The target is the H/ACA RNA-protein complex protein Gar1, from unclassified Candidatus Bathyarchaeota.

Target sequence: MRRSDGFLYPCSITGDNLNRIGRVLHISPSGKAVLKAETVPRIGDTVLNGKGRVVGRVFDILGPVDSPYVEVEVESKRKIVGRLLYVSPKPKNLKRKVKRRKPR

Starting nanobody, numbered sequentially along the chain: QVQLVESGGGLVQAGGSLRLSCAASGSSLRIYQMGWYRQAPGKQRELVAAIFVLGETEYADSVKGRFTLSRDNAKNTVYLQMNSLKPEDTAVYYCNVKNSRSYWGQGTQVTVSS

A model of the two together, with the target as the first chain:
Amino acid sequence: MRRSDGFLYPCSITGDNLNRIGRVLHISPSGKAVLKAETVPRIGDTVLNGKGRVVGRVFDILGPVDSPYVEVEVESKRKIVGRLLYVSPKPKNLKRKVKRRKPR
Amino acid sequence: QVQLVESGGGLVQAGGSLRLSCAASGSSLRIYQMGWYRQAPGKQRELVAAIFVLGETEYADSVKGRFTLSRDNAKNTVYLQMNSLKPEDTAVYYCNVKNSRSYWGQGTQVTVSS
């Protein structure tokens, strides 16, 4: 499934890869991390760093439709500017467990 | 909604070992950050160990080399193996599961006597 976003961004190679949101440009006056969206997330989505650590959640989507920006409410502002941030995989409907989830 | 059940705490002598377990229900934990925090009387809660969504781990300096975090995704369970326990490890230990929200267990007491 992909809708996509495949025009610019998504490089999901497996079901376990993270979707990149973009790089943090600056901290807003309200204390949110501001990113130019490479992939547009949903408000409330869990935001991770490249190690998969939870760093916050999507607070708002701003700007022109063809060039949106994302505000992320971050747990810490320390060293966040310039970092790439990602959207956590969303919990889908719970599926029965299978031995192989990925095709080969 | 995620529900968490901790177990494995108790009384142990210094130098001993315990294994804590945290079983989760309500959602698959594969996509969550999971970990253990502890709180001693009169102190603030502190991180002990975490495993991130992609499987990397982080430990508090005070427990490195003594505690090992592991995860069994098939059982929706995270474990904390605590070796070489010291009296300063005495605390209530809380399981934490995190995405945009944090979910906490009720805590399990660990008491290390000299």

All structures and outcomes here were computed, and none rests on a binding measurement.

The first variant carried I31Y in CDR1, where isoleucine had rested against the target's Pro89 and Pro91. Predicted binding was stronger, and this became the template, the design on which further replacements were made. In a shifted pose, Tyr31 lay against target Ile13 and Pro89, while the binder's Ser27 and Ser28 gained hydrogen bonds to the backbone of target Lys92. A broad aromatic ring probably suits these nonpolar side chains.

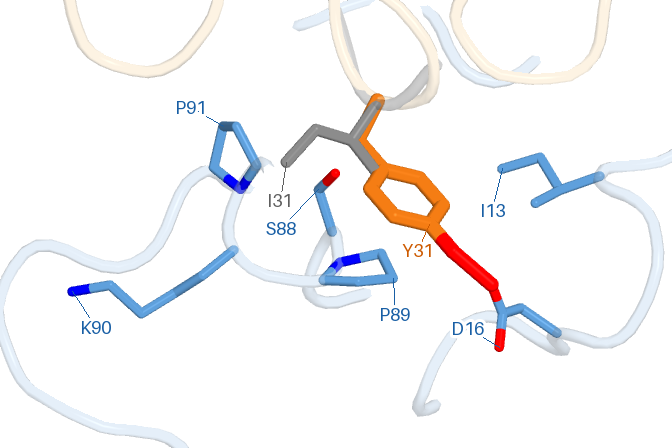
I31Y near target Ile13, Pro89 and Pro91, with the old side chain overlaid in gray, the new one in orange and target residues in blue. Each close-up shows one of several predicted models, with close polar atoms joined by dashes; a bond that most other predictions lack is treated as absent in the text.

Next came L54F in CDR2, replacing a leucine that touched target Ile13, Leu18 and Gly52. This variant ranked far lower. It had no reliable pose, so the cause is uncertain, though the rigid ring may have fitted poorly with the rest of this binder.

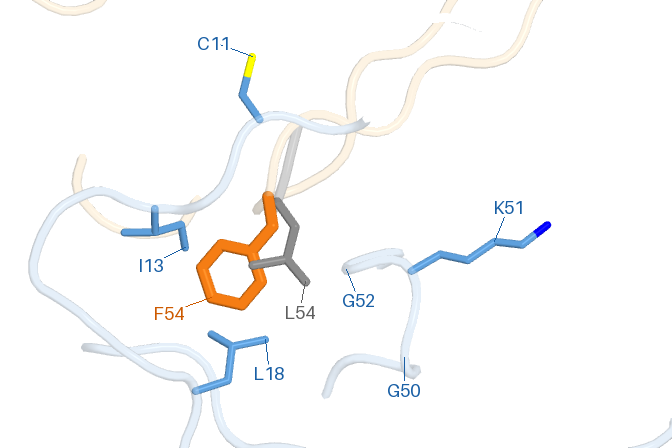
L54F overlaid on the template's pose, near target Ile13, Leu18 and Gly52.

L54F was then paired with S100Y in CDR3, where serine had contacted target Thr46 and Arg57 and hydrogen-bonded to both through its backbone. The modelled interaction got stronger, and the pair entered the template. The binder shifted, losing its bonds to target Lys92, and Phe54 settled against target Leu48 and Gly52. Tyr100 kept the Thr46 bond and lay against Arg57. Since L54F alone had ranked far lower, S100Y made the difference, perhaps because a ring pairs well with arginine's flat, charged tip and favored a pose that accommodated Phe54.

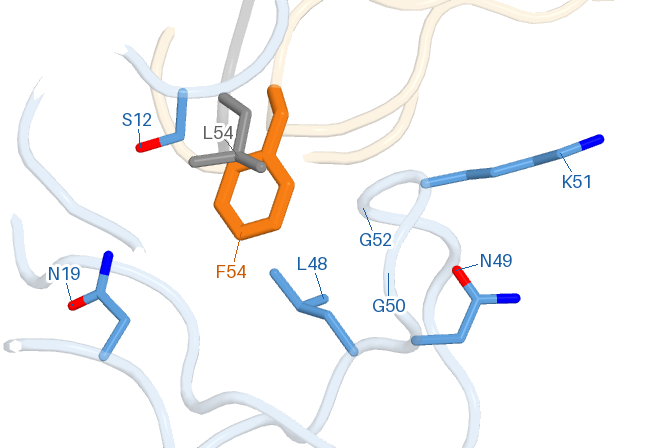
L54F beside target Leu48, Lys51 and Gly52.

Q33Y and F54W enlarged two binder residues. Gln33 had touched target Val54 and hydrogen-bonded to its backbone, while Phe54 had met target Leu48 and Gly52. The result was a much poorer predicted binder, with no dependable placement. Either larger ring could have crowded the interface, and tyrosine may have been unable to reproduce glutamine's bond.

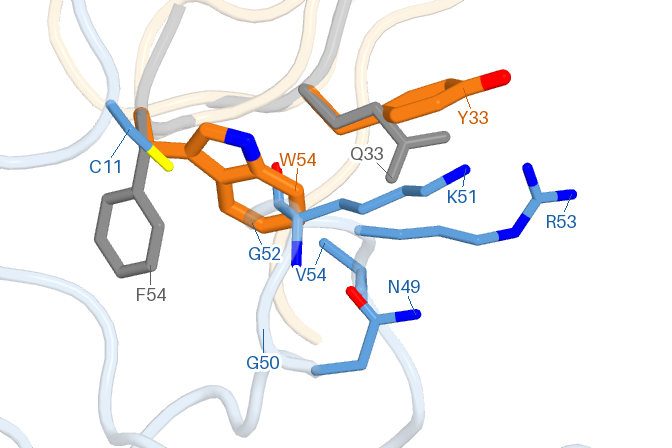
Q33Y and F54W superimposed on the template's pose, around target Gly52, Arg53 and Val54.

Another variant combined Y31S, T57D and Y100H. Tyr31 had covered target Pro89, Lys90 and Pro91, with a backbone hydrogen bond to Ser88. The binder's Thr57 had no lasting contact, and Tyr100 had engaged target Thr46 and Arg57. Predicted binding was far weaker, and the pose was unresolved. Shrinking both tyrosines plausibly removed useful surface, although the added charge could also have mattered.

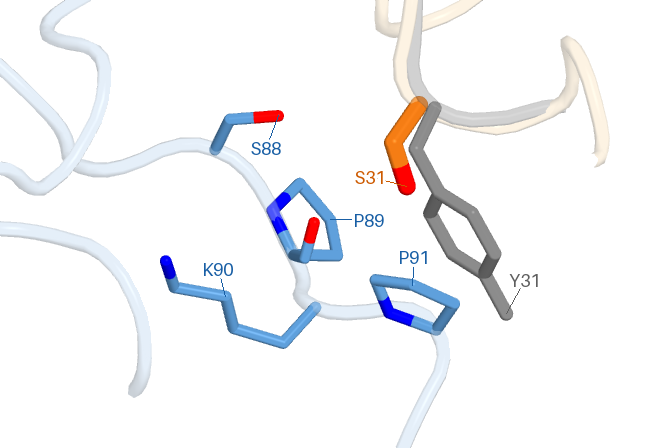
Y31S on the template's pose, beside target Ser88 through Pro91.

Q33S shortened the glutamine bonded to target Val54, and F54E replaced the ring beside target Leu48 and Gly52. Together they ranked much lower. No convincing complex emerged. Serine may be too short to reach the target backbone, and a charged glutamate is costly to bury against leucine.

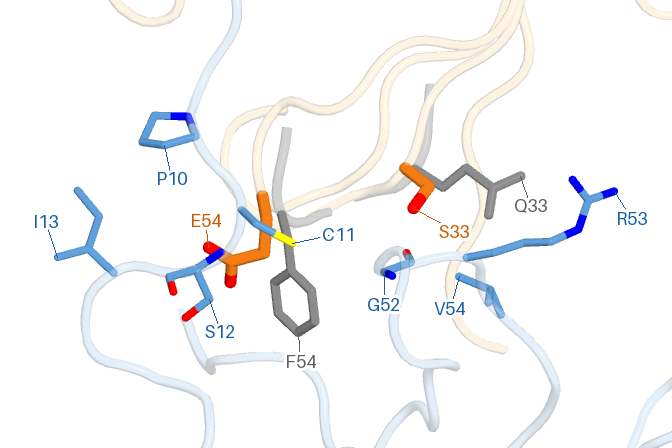
Q33S and F54E laid onto the template's pose, near target Ile13, Gly52 and Val54.

T57N and E58R changed neighboring CDR2 residues: a threonine without steady contacts and a glutamate that formed a salt bridge with target Arg53. The modelled interaction got far weaker, leaving no trustworthy pose. Placing a positive charge opposite Arg53 and near Lys51 is a likely cause, though it was not tested separately.

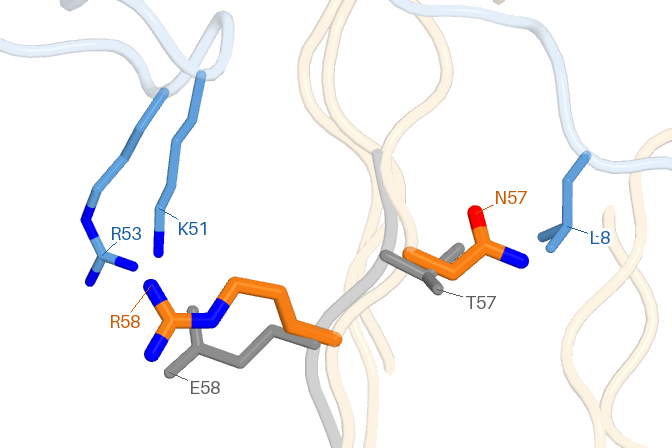
T57N and E58R overlaid on the template's pose, with target Leu8, Lys51 and Arg53.

F54L, N99D and Y100V were tried together. Phe54 had touched target Leu48 and Gly52, Asn99 had touched Thr46, and Tyr100 had engaged Thr46 and Arg57. This variant ranked far below the template. The pose moved, with Leu54 against target Leu18 and Lys51 and Asp99 forming a salt bridge to Lys90. Val100 still touched Thr46 and Arg57 but lacked the backbone hydrogen bond. Losing that bond and both rings may have outweighed the new charge pair.

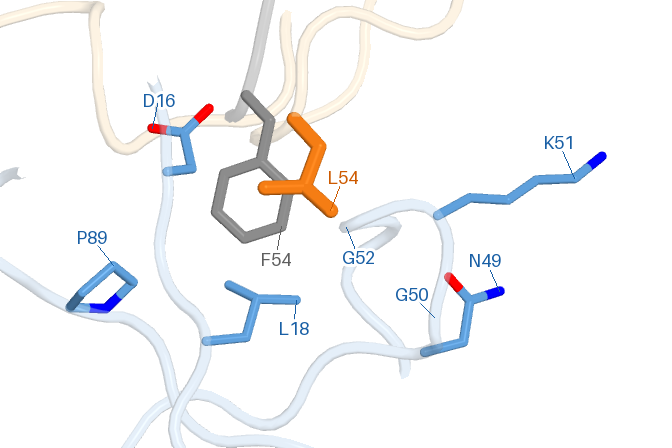
F54L among target Leu18, Lys51 and Gly52.

The next set was Q33T, E56F and K98R. Gln33 had bonded to the backbone of target Val54, Glu56 had rested on Lys51, and Lys98 had touched Val54 while forming a salt bridge with Glu75. Predicted binding weakened sharply, and the binder could not be placed with confidence. Arginine preserves charge but alters shape, threonine has less reach than glutamine, and phenylalanine removes an acid beside a lysine, so any of them might have contributed.

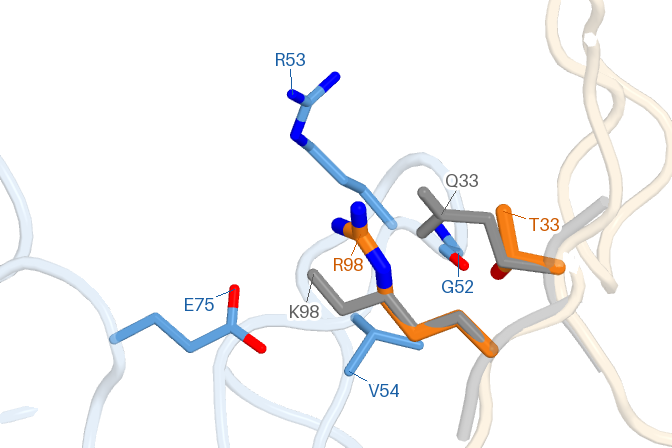
Q33T and K98R superimposed on the template's pose, near target Val54 and Glu75.

Y31L and F54L put leucine in place of the rings that met target Pro89 through Pro91 and target Leu48 and Gly52, respectively. This made a far poorer predicted binder. In the altered pose, Leu31 only grazed target Ile13, Ser88 and Pro89, and Leu54 lay against Leu18 and Lys51. The binder's Gln33 also stopped packing against target Val54. Nonpolar character alone seemed insufficient without the breadth of the rings.

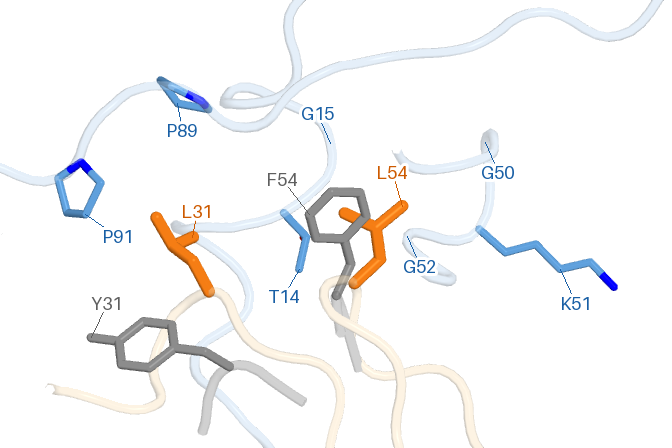
Y31L and F54L near target Lys51, Gly52, Pro89 and Pro91.

F52Y added a hydroxyl to the CDR2 ring lying along target Lys51, Gly52 and Arg53. Predicted binding was essentially unchanged, and the template was kept. Tyr52 touched the same residues, suggesting that the shared ring did the work. The salt bridge from the binder's Glu58 to target Arg53 disappeared, so it was apparently dispensable.

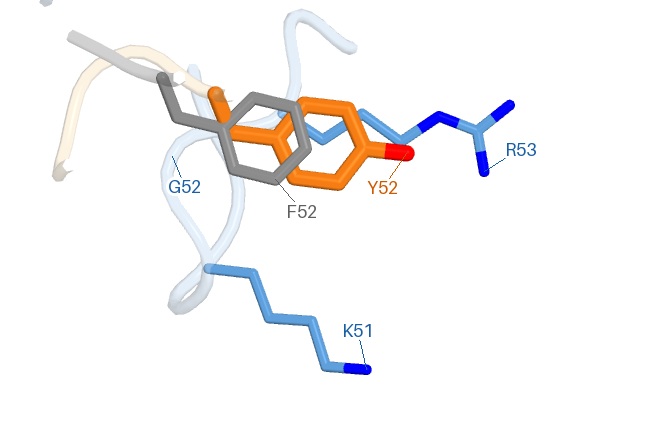
F52Y alongside target Lys51, Gly52 and Arg53.

F52Y was then joined by F54L and N99T, changing the binder's contacts with target Lys51 through Arg53, with Leu48 and Gly52, and with Thr46, respectively. The combination ranked far lower and gave no credible pose. Because F52Y had been neutral alone, suspicion fell on the other two replacements, without distinguishing between them.

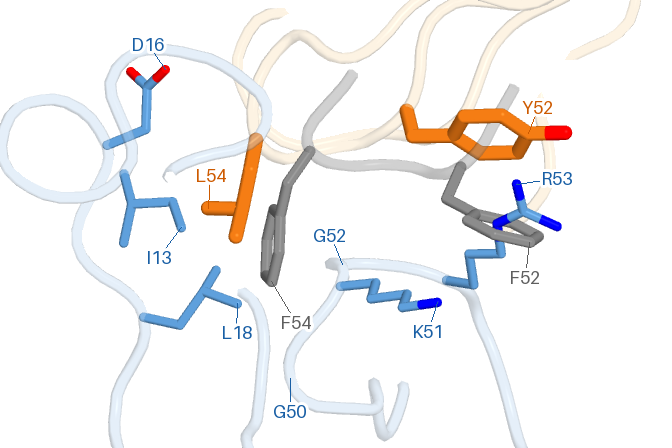
F52Y and F54L near target Leu18, Lys51, Gly52 and Arg53.

In another variant, F54D replaced the ring against target Leu48 and Gly52, T57S changed a threonine with no stable partner, and Y100N replaced the ring against target Arg57. The modelled interaction became much weaker. Its geometry was uncertain, but small polar side chains probably could not supply the packing of the two rings.

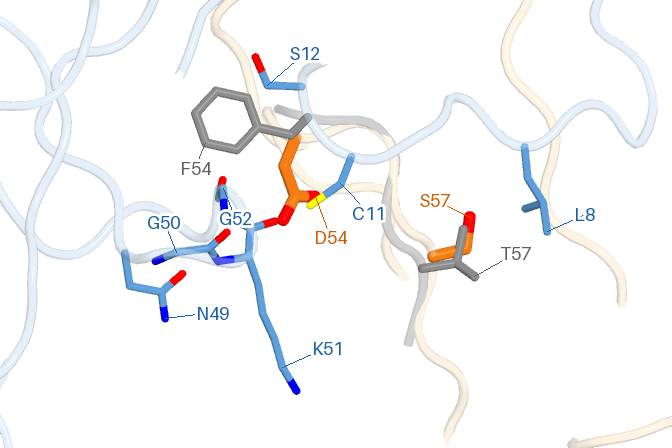
F54D and T57S laid onto the template's pose, near target Leu8, Lys51 and Gly52.

Y31P was tested alone, replacing the tyrosine that covered target Pro89 through Pro91 and bonded to Ser88. Predicted binding was much weaker, with no well-defined pose. Proline removes the aromatic surface, lacks a backbone NH and restricts the loop's shape, all of which could have disturbed this contact.

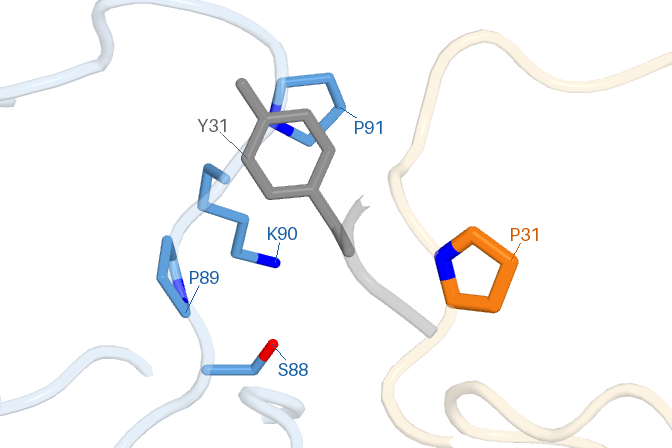
Y31P overlaid on the template's pose, beside target Ser88, Pro89, Lys90 and Pro91.

Y100D exchanged the tyrosine at target Thr46 and Arg57 for an acid. The variant was a much poorer predicted binder, and no reliable complex was found. Although aspartate can pair with arginine, this site appeared to favor a broad ring over a short, oppositely charged side chain.

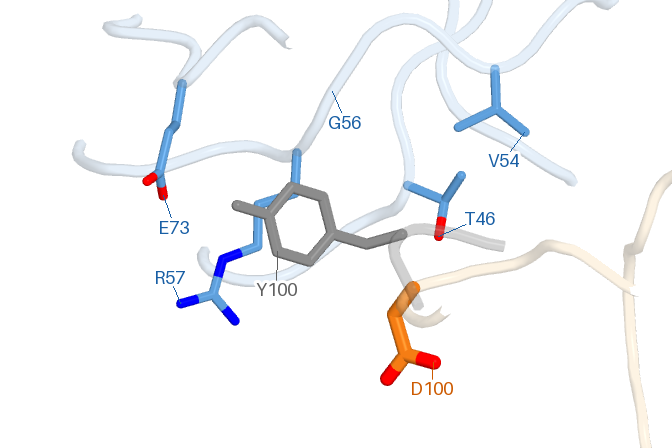
Y100D superimposed on the template's pose, near target Thr46, Arg57 and Glu73.

S28D, F52Y and N99D were made together. Ser28 had no persistent contact, Phe52 had lain along target Lys51 through Arg53, and Asn99 had touched target Thr46. This variant ranked higher and became the template. In a shifted pose, Asp99 kept the Thr46 contact and formed a salt bridge with target Lys90, which also gained a hydrogen bond from the binder's Tyr32. Phe54 reached target Tyr86, Tyr52 retained Gly52 and Arg53, and Asp28 remained without a steady partner. The binder's Glu58 lost its salt bridge. Closer engagement of Lys90 may explain the gain, but Asp99 was never isolated, and its salt bridge had also appeared in a far lower-ranked variant.

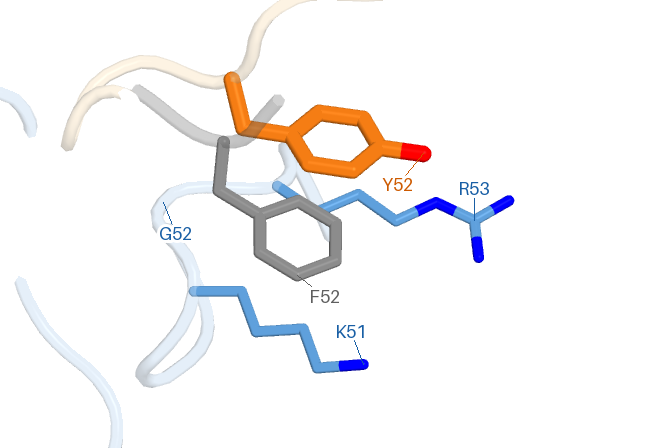
F52Y next to target Lys51, Gly52 and Arg53.

That variant was the best overall, carrying S28D, I31Y, F52Y, L54F, N99D and S100Y. It ranked far above the starting nanobody, and its predicted interface was moderately confident.

Final sequence: QVQLVESGGGLVQAGGSLRLSCAASGSDLRYYQMGWYRQAPGKQRELVAAIYVFGETEYADSVKGRFTLSRDNAKNTVYLQMNSLKPEDTAVYYCNVKDYRSYWGQGTQVTVSS

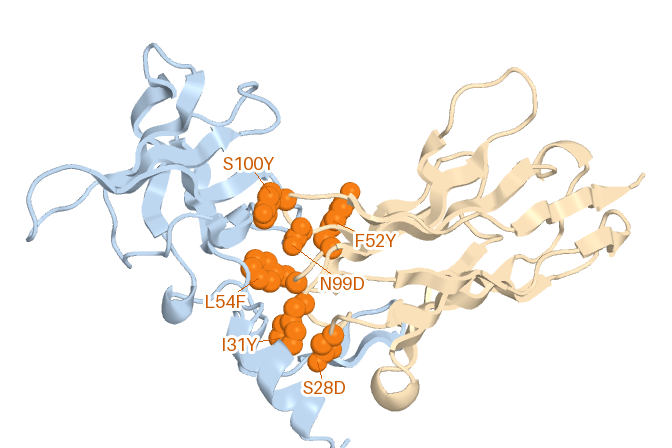
The final complex, with the target in pale blue, the binder in pale orange and side chains that differ from the start as orange spheres.

For this target, the predictions favored aromatic side chains at several binder positions. Tyr31 covered target Ile13 and Pro89 through Pro91, and Tyr100 lay against Arg57 while its backbone bonded to Thr46. Phe54 met target Leu48, Gly52 and Tyr86, but was favored only alongside Tyr100. Position 52 accepted phenylalanine or tyrosine.

The favored designs also kept hydrogen bonds from the binder's Gln33 and Val53 to the backbone of target Val54 and Gly52, respectively. Opposite charges met around them, with the binder's Glu56, Lys98 and Asp99 facing target Lys51, Glu75 and Lys90, although none was tested alone.

The predictions argued against proline at binder position 31 and aspartate at 100. Less directly, from combined replacements, they disfavored shrinking the rings at 31, 54 and 100, placing an acid at 54, replacing Gln33, or setting a positive charge opposite target Arg53.